The target is a DUF5615 domain-containing protein from Dyadobacter.

Target sequence: MKSYRFLIDVNLPKNFGFFNSNDFEFVIDINGKWPDKDIWEYARQNQLVIVTKDSDFYHRSLLNQDDVKVIYLKLGNLLLRDLHIYFIKNWDAIISHLDDSKMIIAYQTSIETIVL

Starting nanobody, numbered sequentially along the chain: DVQLVESGGGLVQPGGSLRLSCAASGFTSSIQFEGWFRQAPGKEREFIGAIEVGSGITYYEVSEKGRFTISRDNSKNTLYLQMNSLRPEDTAVYYCAAMTRNSPGGRWAYWGQGTLVTVSS

The two are predicted to dock like this:
């Protein structure tokens, strides 16, 4: 399995200890006011996987032939503590699909993949 | 690299208690999270809970409310799972695992070989 680095969108918490590694970059640290187009281009140039709750990146992935990978989180209303538990529990399973997918749609109890 | 060794498994009667240990060795300063998992016969491995090393914050799977407690002795690099009010359904092989800051993408990269817990009368 390939090694991946991730770009965390502004609508996800930065302060999770789970994200305390060199594999995560945060849009809020670069330019918290970036339009989604610029976030996409930055991810493309730096070979980052976009992690987001925003349907705009879902739609961009479907419409673009770029090789930008997206993890689209459709988790509904989780408290921040429950969101952190979700990542601790499920991240390994989610990212195991990245080699074969352009997008992973993550639900609370299931995963959907869009293949390359 | 990190090595993990579980101990403390065995046979226990329903309603009993058991404390599992997981000794970590090797590059233990890199450990970010340690967790407990279990696998019952014929079932998929399931997450029990985890501790963030340093902060001491614990996270539990909701279904295990109140019966299981995770703790860590940082001076011994040893993770514990205290299990109370044990039921036959708790019969499984119990694994500890570690997530290090060097693990790609937040993976549970290091696993022990497991310790068997059997709950039966």
């Amino acid at each position: 399995m390939k090694s991946y680095r991730f770009l965390i969108d502004v609508n996800l918490p930065k302060n999770f200890g789970f994200f305390n590694s060199n594999d995560f970059e945060f849009v809020i640290d670069i330019n918290g006011k970036w339009p989604d187009k610029d976030i996409w281009e930055y991810a493309r140039q730096n070979q980052l996987v976009i992690v987001t709750k925003d349907s705009d990146f879902y739609h961009r992935s479907l419409l673009n032939q770029d090789d930008v990978k997206v993890i689209y989180l459709k988790l509904g209303n989780l408290l921040l503590r429950d969101l952190h538990i979700y990542f601790i529990k499920n991240w390994d399973a989610i990212i195991s699909h990245l080699d074969d997918s352009k997008m992973i749609i993550a639900y609370q109890t299931s995963i959907e993949t869009i293949v390359l | 690299d990190v090595q993990l060794v579980e101990s403390g498994g065995g046979l226990v009667q329903p309603g009993g208690s058991l404390r599992l240990s997981c000794a970590a060795s090797g590059f233990t300063s890199s450990i970010q999270f340690e967790g407990w998992f279990r696998q019952a016969p014929g079932k998929e491995r399931e997450f029990i809970g985890a501790i963030e090393v340093g902060s001491g914050i614990t996270y539990y799977e909701v279904s295990e409310k109140g019966r299981f407690t995770i703790s860590r002795d940082n001076s011994k690099n040893t993770l514990y799972l205290q299990m109370n009010s044990l039921r036959p359904e708790d019969t499984a092989v119990y694994y500890c695992a570690a997530m290090t800051r060097n693990s790609p993408g937040g993976r549970w990269a290091y696993w022990g070989q497991g310790t068997l817990v059997t709950v039966s009368s």

All structures and binding outcomes here are computed, not measured.

Problem: The binder's Gly105, in CDR3, hydrogen-bonds through its backbone to target Asp23 and Trp91. What does Gly105Pro do?

Solution: Predicted binding is essentially unchanged, so the start remains the parent, the best design so far. Proline trades those bonds for packing against target Asp23 and Phe24, perhaps an even exchange.

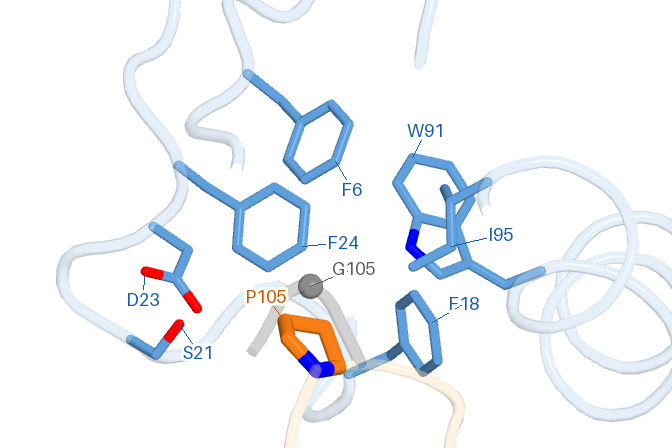
Gly105Pro near target Asp23, Phe24 and Trp91, with the old side chain gray, the new one orange and target residues blue. These views use one predicted model apiece and draw its polar contacts as dashes; the description keeps to bonds found in a majority of the models.

Problem: Phe33 in CDR1 rests against target Gly17, Phe18 and Ile88. Arg107 in CDR3 contacts target Met1 and Ile95 and forms a salt bridge with Asp92. How does Phe33His+Arg107Met fare?

Solution: Computed binding goes down sharply, and the candidate cannot be placed reliably. Added polarity at 33 or lost charge at 107 could be responsible.

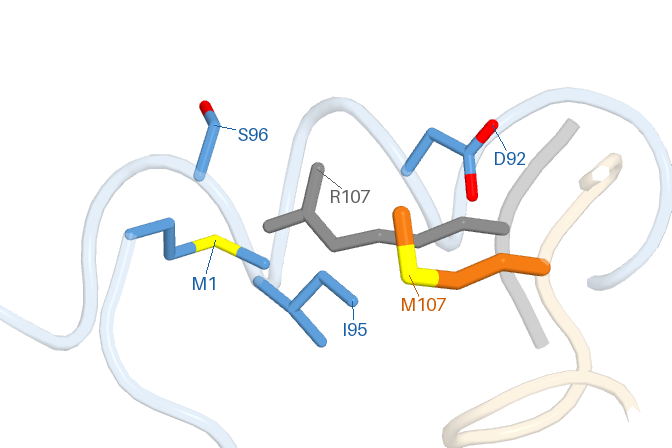
Arg107Met beside target Met1, Asp92 and Ile95.

Problem: Glu52 in CDR2 only grazes target Gly17. What happens when Glu52Gln removes its charge?

Solution: Predicted binding stays about level, and the parent is kept. Glutamine makes the same faint contact, suggesting that the charge matters little. Binder Tyr59 loses its hydrogen bond to target His84 at no evident cost.

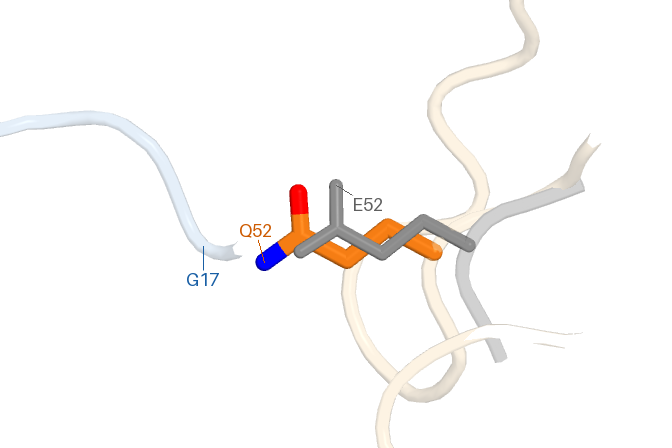
Glu52Gln beside target Gly17.

Problem: Tyr59 in CDR2 lies against the target's helical His84, Ile85 and Ile88 and hydrogen-bonds to His84. What follows from Tyr59Ala?

Solution: This candidate is expected to be a much weaker binder. No dependable complex emerges, probably because a methyl group cannot cover the helix as the ring does.

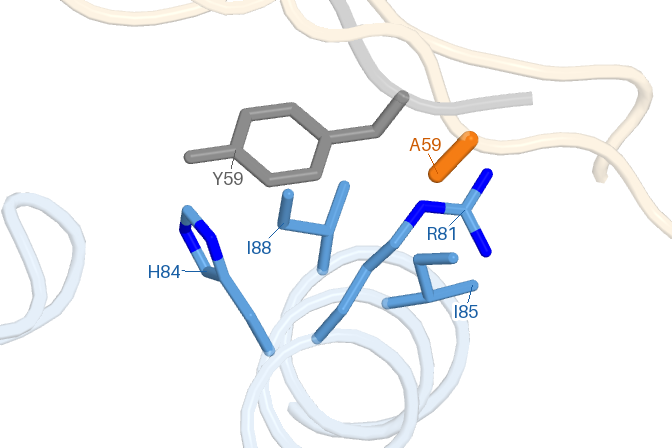
Tyr59Ala with target Arg81, His84, Ile85 and Ile88.

Problem: Ala50 in CDR2 brushes target Ile88, while Gly106 in CDR3 brushes target Phe18 and Trp91. What does Ala50Tyr+Gly106Asp do?

Solution: Predicted binding is greatly reduced, and the binding geometry is uncertain. Either larger residue might crowd the interface, or aspartate might sit poorly beside aromatic rings.

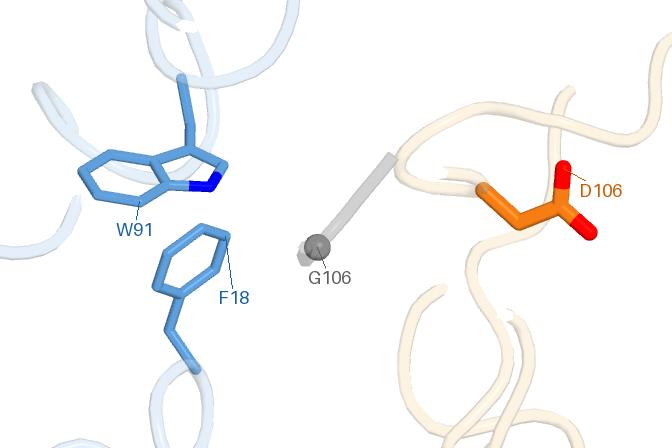
Gly106Asp laid onto the parent's pose, near target Phe18 and Trp91.

Problem: Binder Arg107 reaches target Met1, Asp92 and Ile95. How does Arg107Pro compare with the parent?

Solution: Computed binding falls steeply, with no trustworthy placement. Proline lacks arginine's reach and charge and restricts the backbone, any of which could unsettle CDR3.

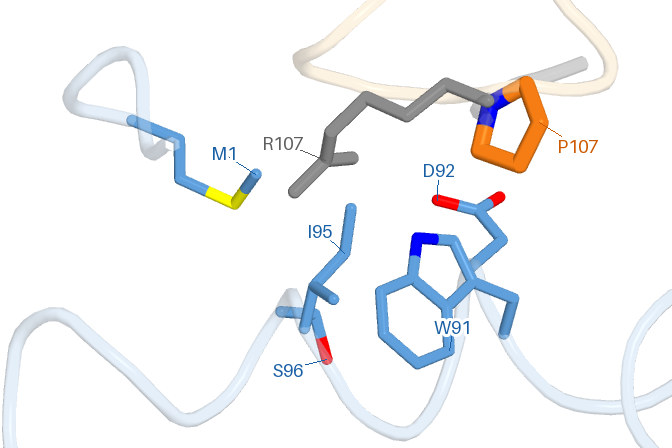
Arg107Pro near target Met1, Asp92 and Ile95.

Problem: Trp108 in CDR3 sits against target Ile88 and hydrogen-bonds to its backbone. What is the effect of Trp108Tyr?

Solution: A far weaker binder is expected, and its position on the target is unresolved. Tyrosine is also aromatic, but probably cannot match both the shape and the hydrogen-bond geometry of the indole ring.

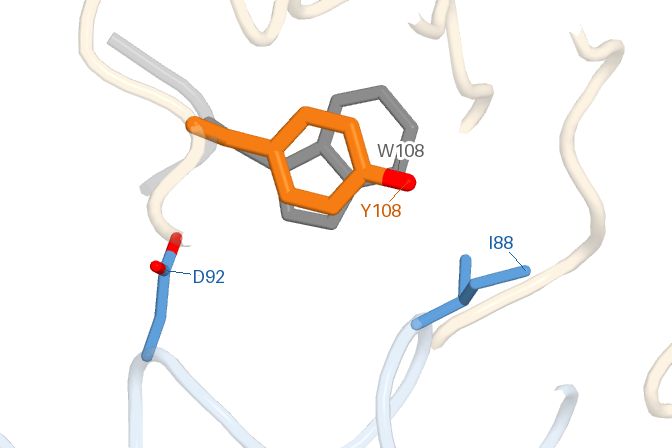
Trp108Tyr beside target Ile88 and Asp92.

Problem: Binder Phe33 contacts target Gly17, Phe18 and Ile88, and Pro104 in CDR3 skims target Asp23. What comes of Phe33Val+Pro104Ser?

Solution: Predicted binding is roughly unchanged, and neither change is kept. Valine only grazes Gly17 and Phe18, and serine stays marginal. Binder Gln32 shifts its hydrogen bond from the target's Gly17 backbone to Asn20. A smaller nonpolar residue at 33 seems tolerable, at least in this pairing.

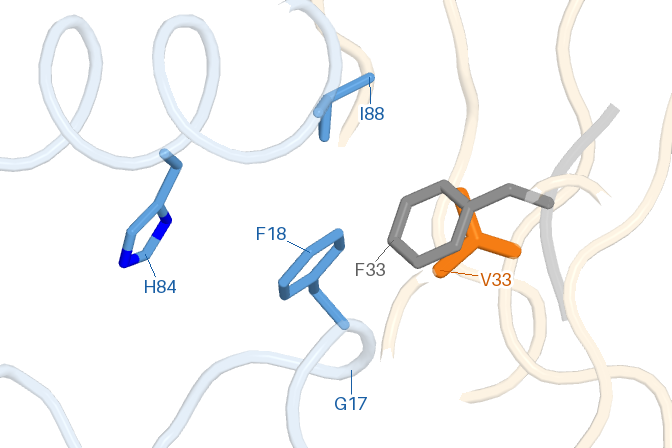
Phe33Val with target Gly17, Phe18 and Ile88.

Problem: Binder Glu52 has only slight contact with target Gly17. What does the shorter side chain of Glu52Asp do?

Solution: Predicted binding is improved, and this candidate becomes the parent. Aspartate touches Gly17 just as lightly, so the contacts do not explain the gain.

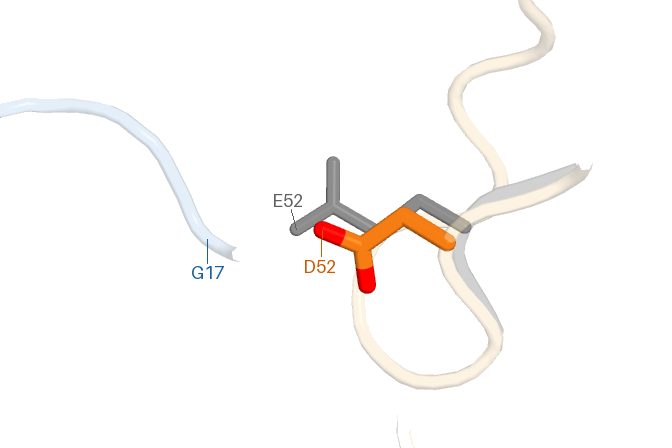
Glu52Asp beside target Gly17.

Problem: Binder Phe33 leans on target Gly17, Phe18 and Ile88, while Ser103 in CDR3 just reaches target Asp23. How does Phe33Asn+Ser103Gly fare?

Solution: Computed binding drops far below the parent's, with no reliable complex. Polar asparagine may suit this nonpolar patch poorly, though glycine could also loosen CDR3.

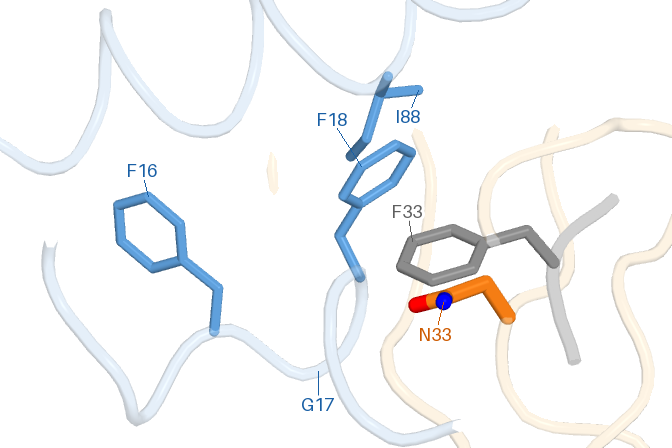
Phe33Asn near target Gly17, Phe18 and Ile88.

Problem: Binder Trp108 packs against target Ile88 and bonds to its backbone. What does Trp108Tyr do in the parent carrying Asp52?

Solution: Predicted binding is again greatly reduced, and placement is again uncertain. The same result in both backgrounds suggests a need for tryptophan's particular shape.

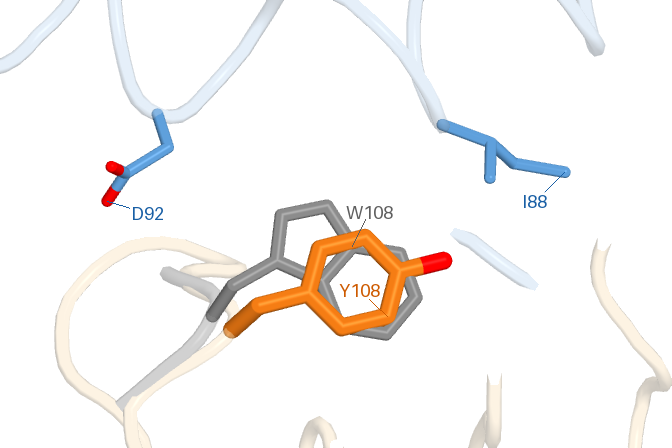
Trp108Tyr with target Ile88 and Asp92.

Problem: Phe33Lys replaces the binder ring that meets target Gly17, Phe18 and Ile88. What is the result?

Solution: The candidate is expected to be a much weaker binder and finds no convincing position. Since valine is tolerated, putting a charge against nonpolar residues is a likelier cause than losing the ring.

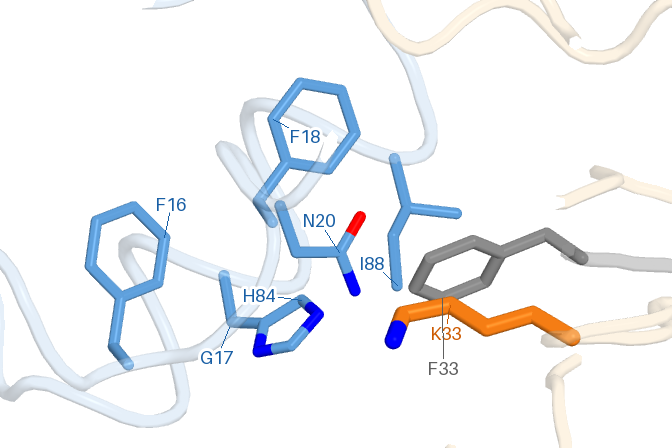
Phe33Lys among target Gly17, Phe18, Asn20 and Ile88.

Problem: Gln32 in CDR1 hydrogen-bonds to the target backbone at Gly17 and Asn20 in this parent, and binder Pro104 skims target Asp23. What does Gln32His+Pro104His do?

Solution: Computed binding goes up markedly, and both changes pass into the parent. His32 keeps the backbone bonds and adds packing against target Phe18 and Asn20, while His104 lightly touches target Ser3, Asp23 and Ile95. Binder Arg101 now engages target Asn20, Ser21 and Asn22, although Arg107 loses its salt bridge. A closer fit along this target loop may explain the gain, but neither change can be credited alone.

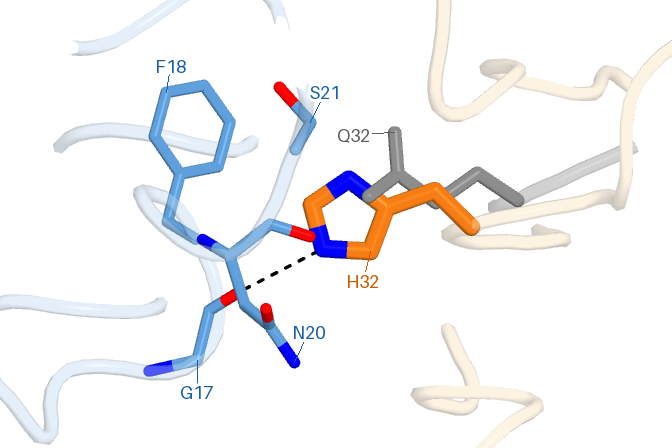
Gln32His beside target Gly17, Phe18, Asn20 and Ser21.

Problem: Binder His32 bonds to the backbone of target Gly17 and Asn20 and lies against Phe18. How does His32Ala compare?

Solution: Predicted binding is reduced, so histidine stays. Alanine makes no lasting contact, and binder Tyr59, Arg101 and Gly106 lose hydrogen bonds, suggesting that histidine also steadies the wider interface.

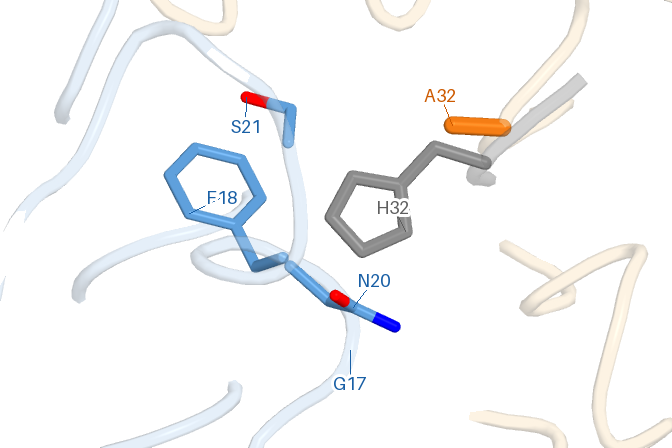
His32Ala near target Gly17, Phe18 and Asn20.

Problem: Met99 in CDR3 rests on target Phe18. What happens with Met99Ile?

Solution: This candidate is expected to be a stronger binder and becomes the parent. Isoleucine meets the same Phe18, so no new contact explains the gain; its branched, less flexible side chain may fit more snugly.

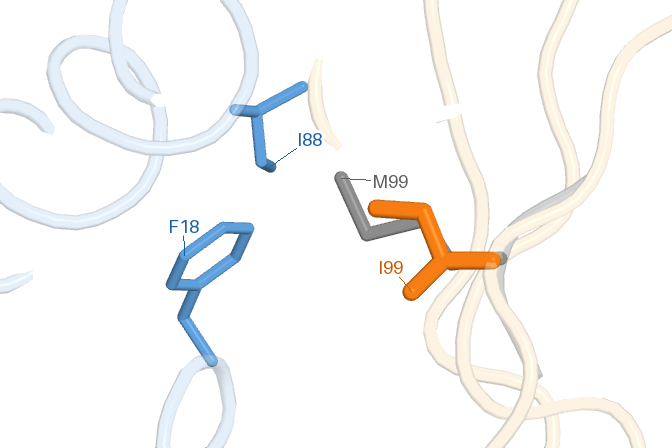
Met99Ile with target Phe18 and Ile88.

Problem: Binder Ser103 now hydrogen-bonds through its backbone to target Ser3 and Asp23. What does Ser103Arg do?

Solution: Computed binding holds about steady, and serine is retained. Arginine keeps both bonds, plausibly because they need no particular side chain, while binder Asn102 loses contact with target Asn22.

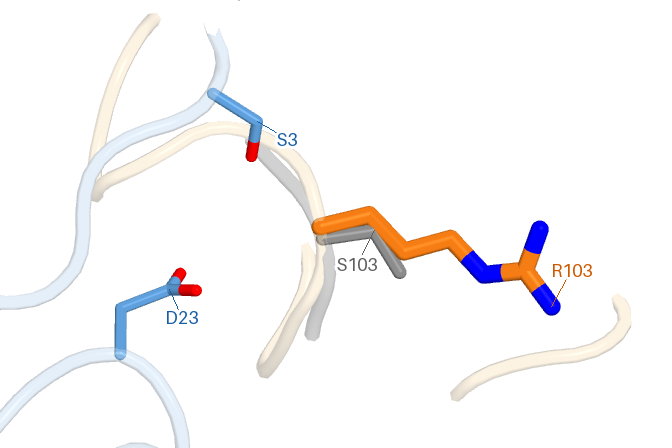
Ser103Arg beside target Ser3 and Asp23.

Problem: The backbone of binder Gly105 bonds to target Asp23 and Trp91. What follows from Gly105Asp?

Solution: Predicted binding is reduced, and the parent stands. Aspartate keeps those bonds and adds contacts with target Ser3, Tyr4 and Phe6, so the contacts do not explain the loss. As uncharged proline is tolerated in the starting design, partly burying a charge may be the cost.

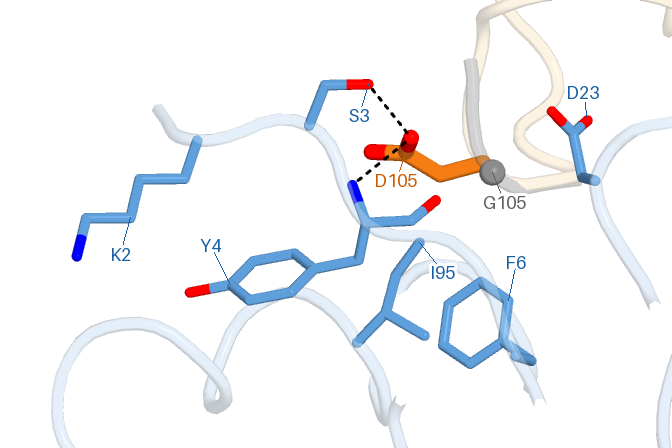
Gly105Asp among target Ser3, Tyr4, Phe6 and Asp23.

The best design overall carries Gln32His+Glu52Asp+Met99Ile+Pro104His. Its interface is modelled with confidence, and its predicted binding is greatly improved over the start.

Final sequence: DVQLVESGGGLVQPGGSLRLSCAASGFTSSIHFEGWFRQAPGKEREFIGAIDVGSGITYYEVSEKGRFTISRDNSKNTLYLQMNSLRPEDTAVYYCAAITRNSHGGRWAYWGQGTLVTVSS

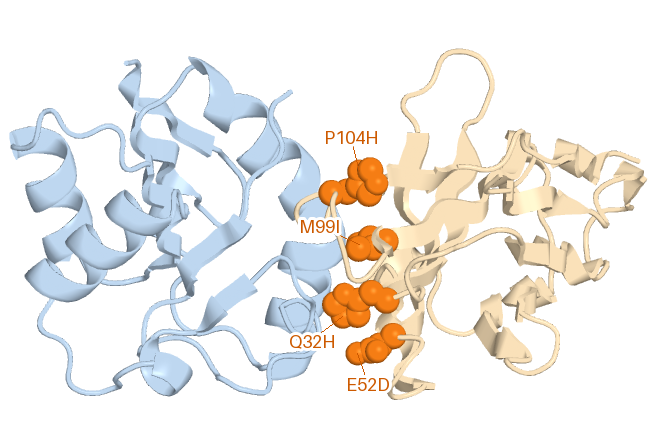
The final complex, with the target pale blue, the binder pale orange and side chains that differ from the start as orange spheres.

Against this target, the predictions favor nonpolar cover for Phe18 and the helix around Ile88. On the binder, that means isoleucine at 99, a hydrophobic residue at 33, the ring of Tyr59 and tryptophan at 108. Framework Phe47 and Glu61, neither varied here, meet target Lys89 through packing and a salt bridge.

Along the target loop from Gly17 to Asp23, the predictions favor hydrogen bonds and close packing, supplied by binder His32 and CDR3 residues 101 to 106. They also favor keeping Arg107 against target Met1, Asp92 and Ile95, and aspartate over glutamate at 52. His104 comes along with His32, its own contribution unknown.

The changes to avoid are lysine and possibly other polar residues at 33, alanine at 32 or 59, aspartate at 105, proline at 107, tyrosine at 108, and the pair Ala50Tyr+Gly106Asp.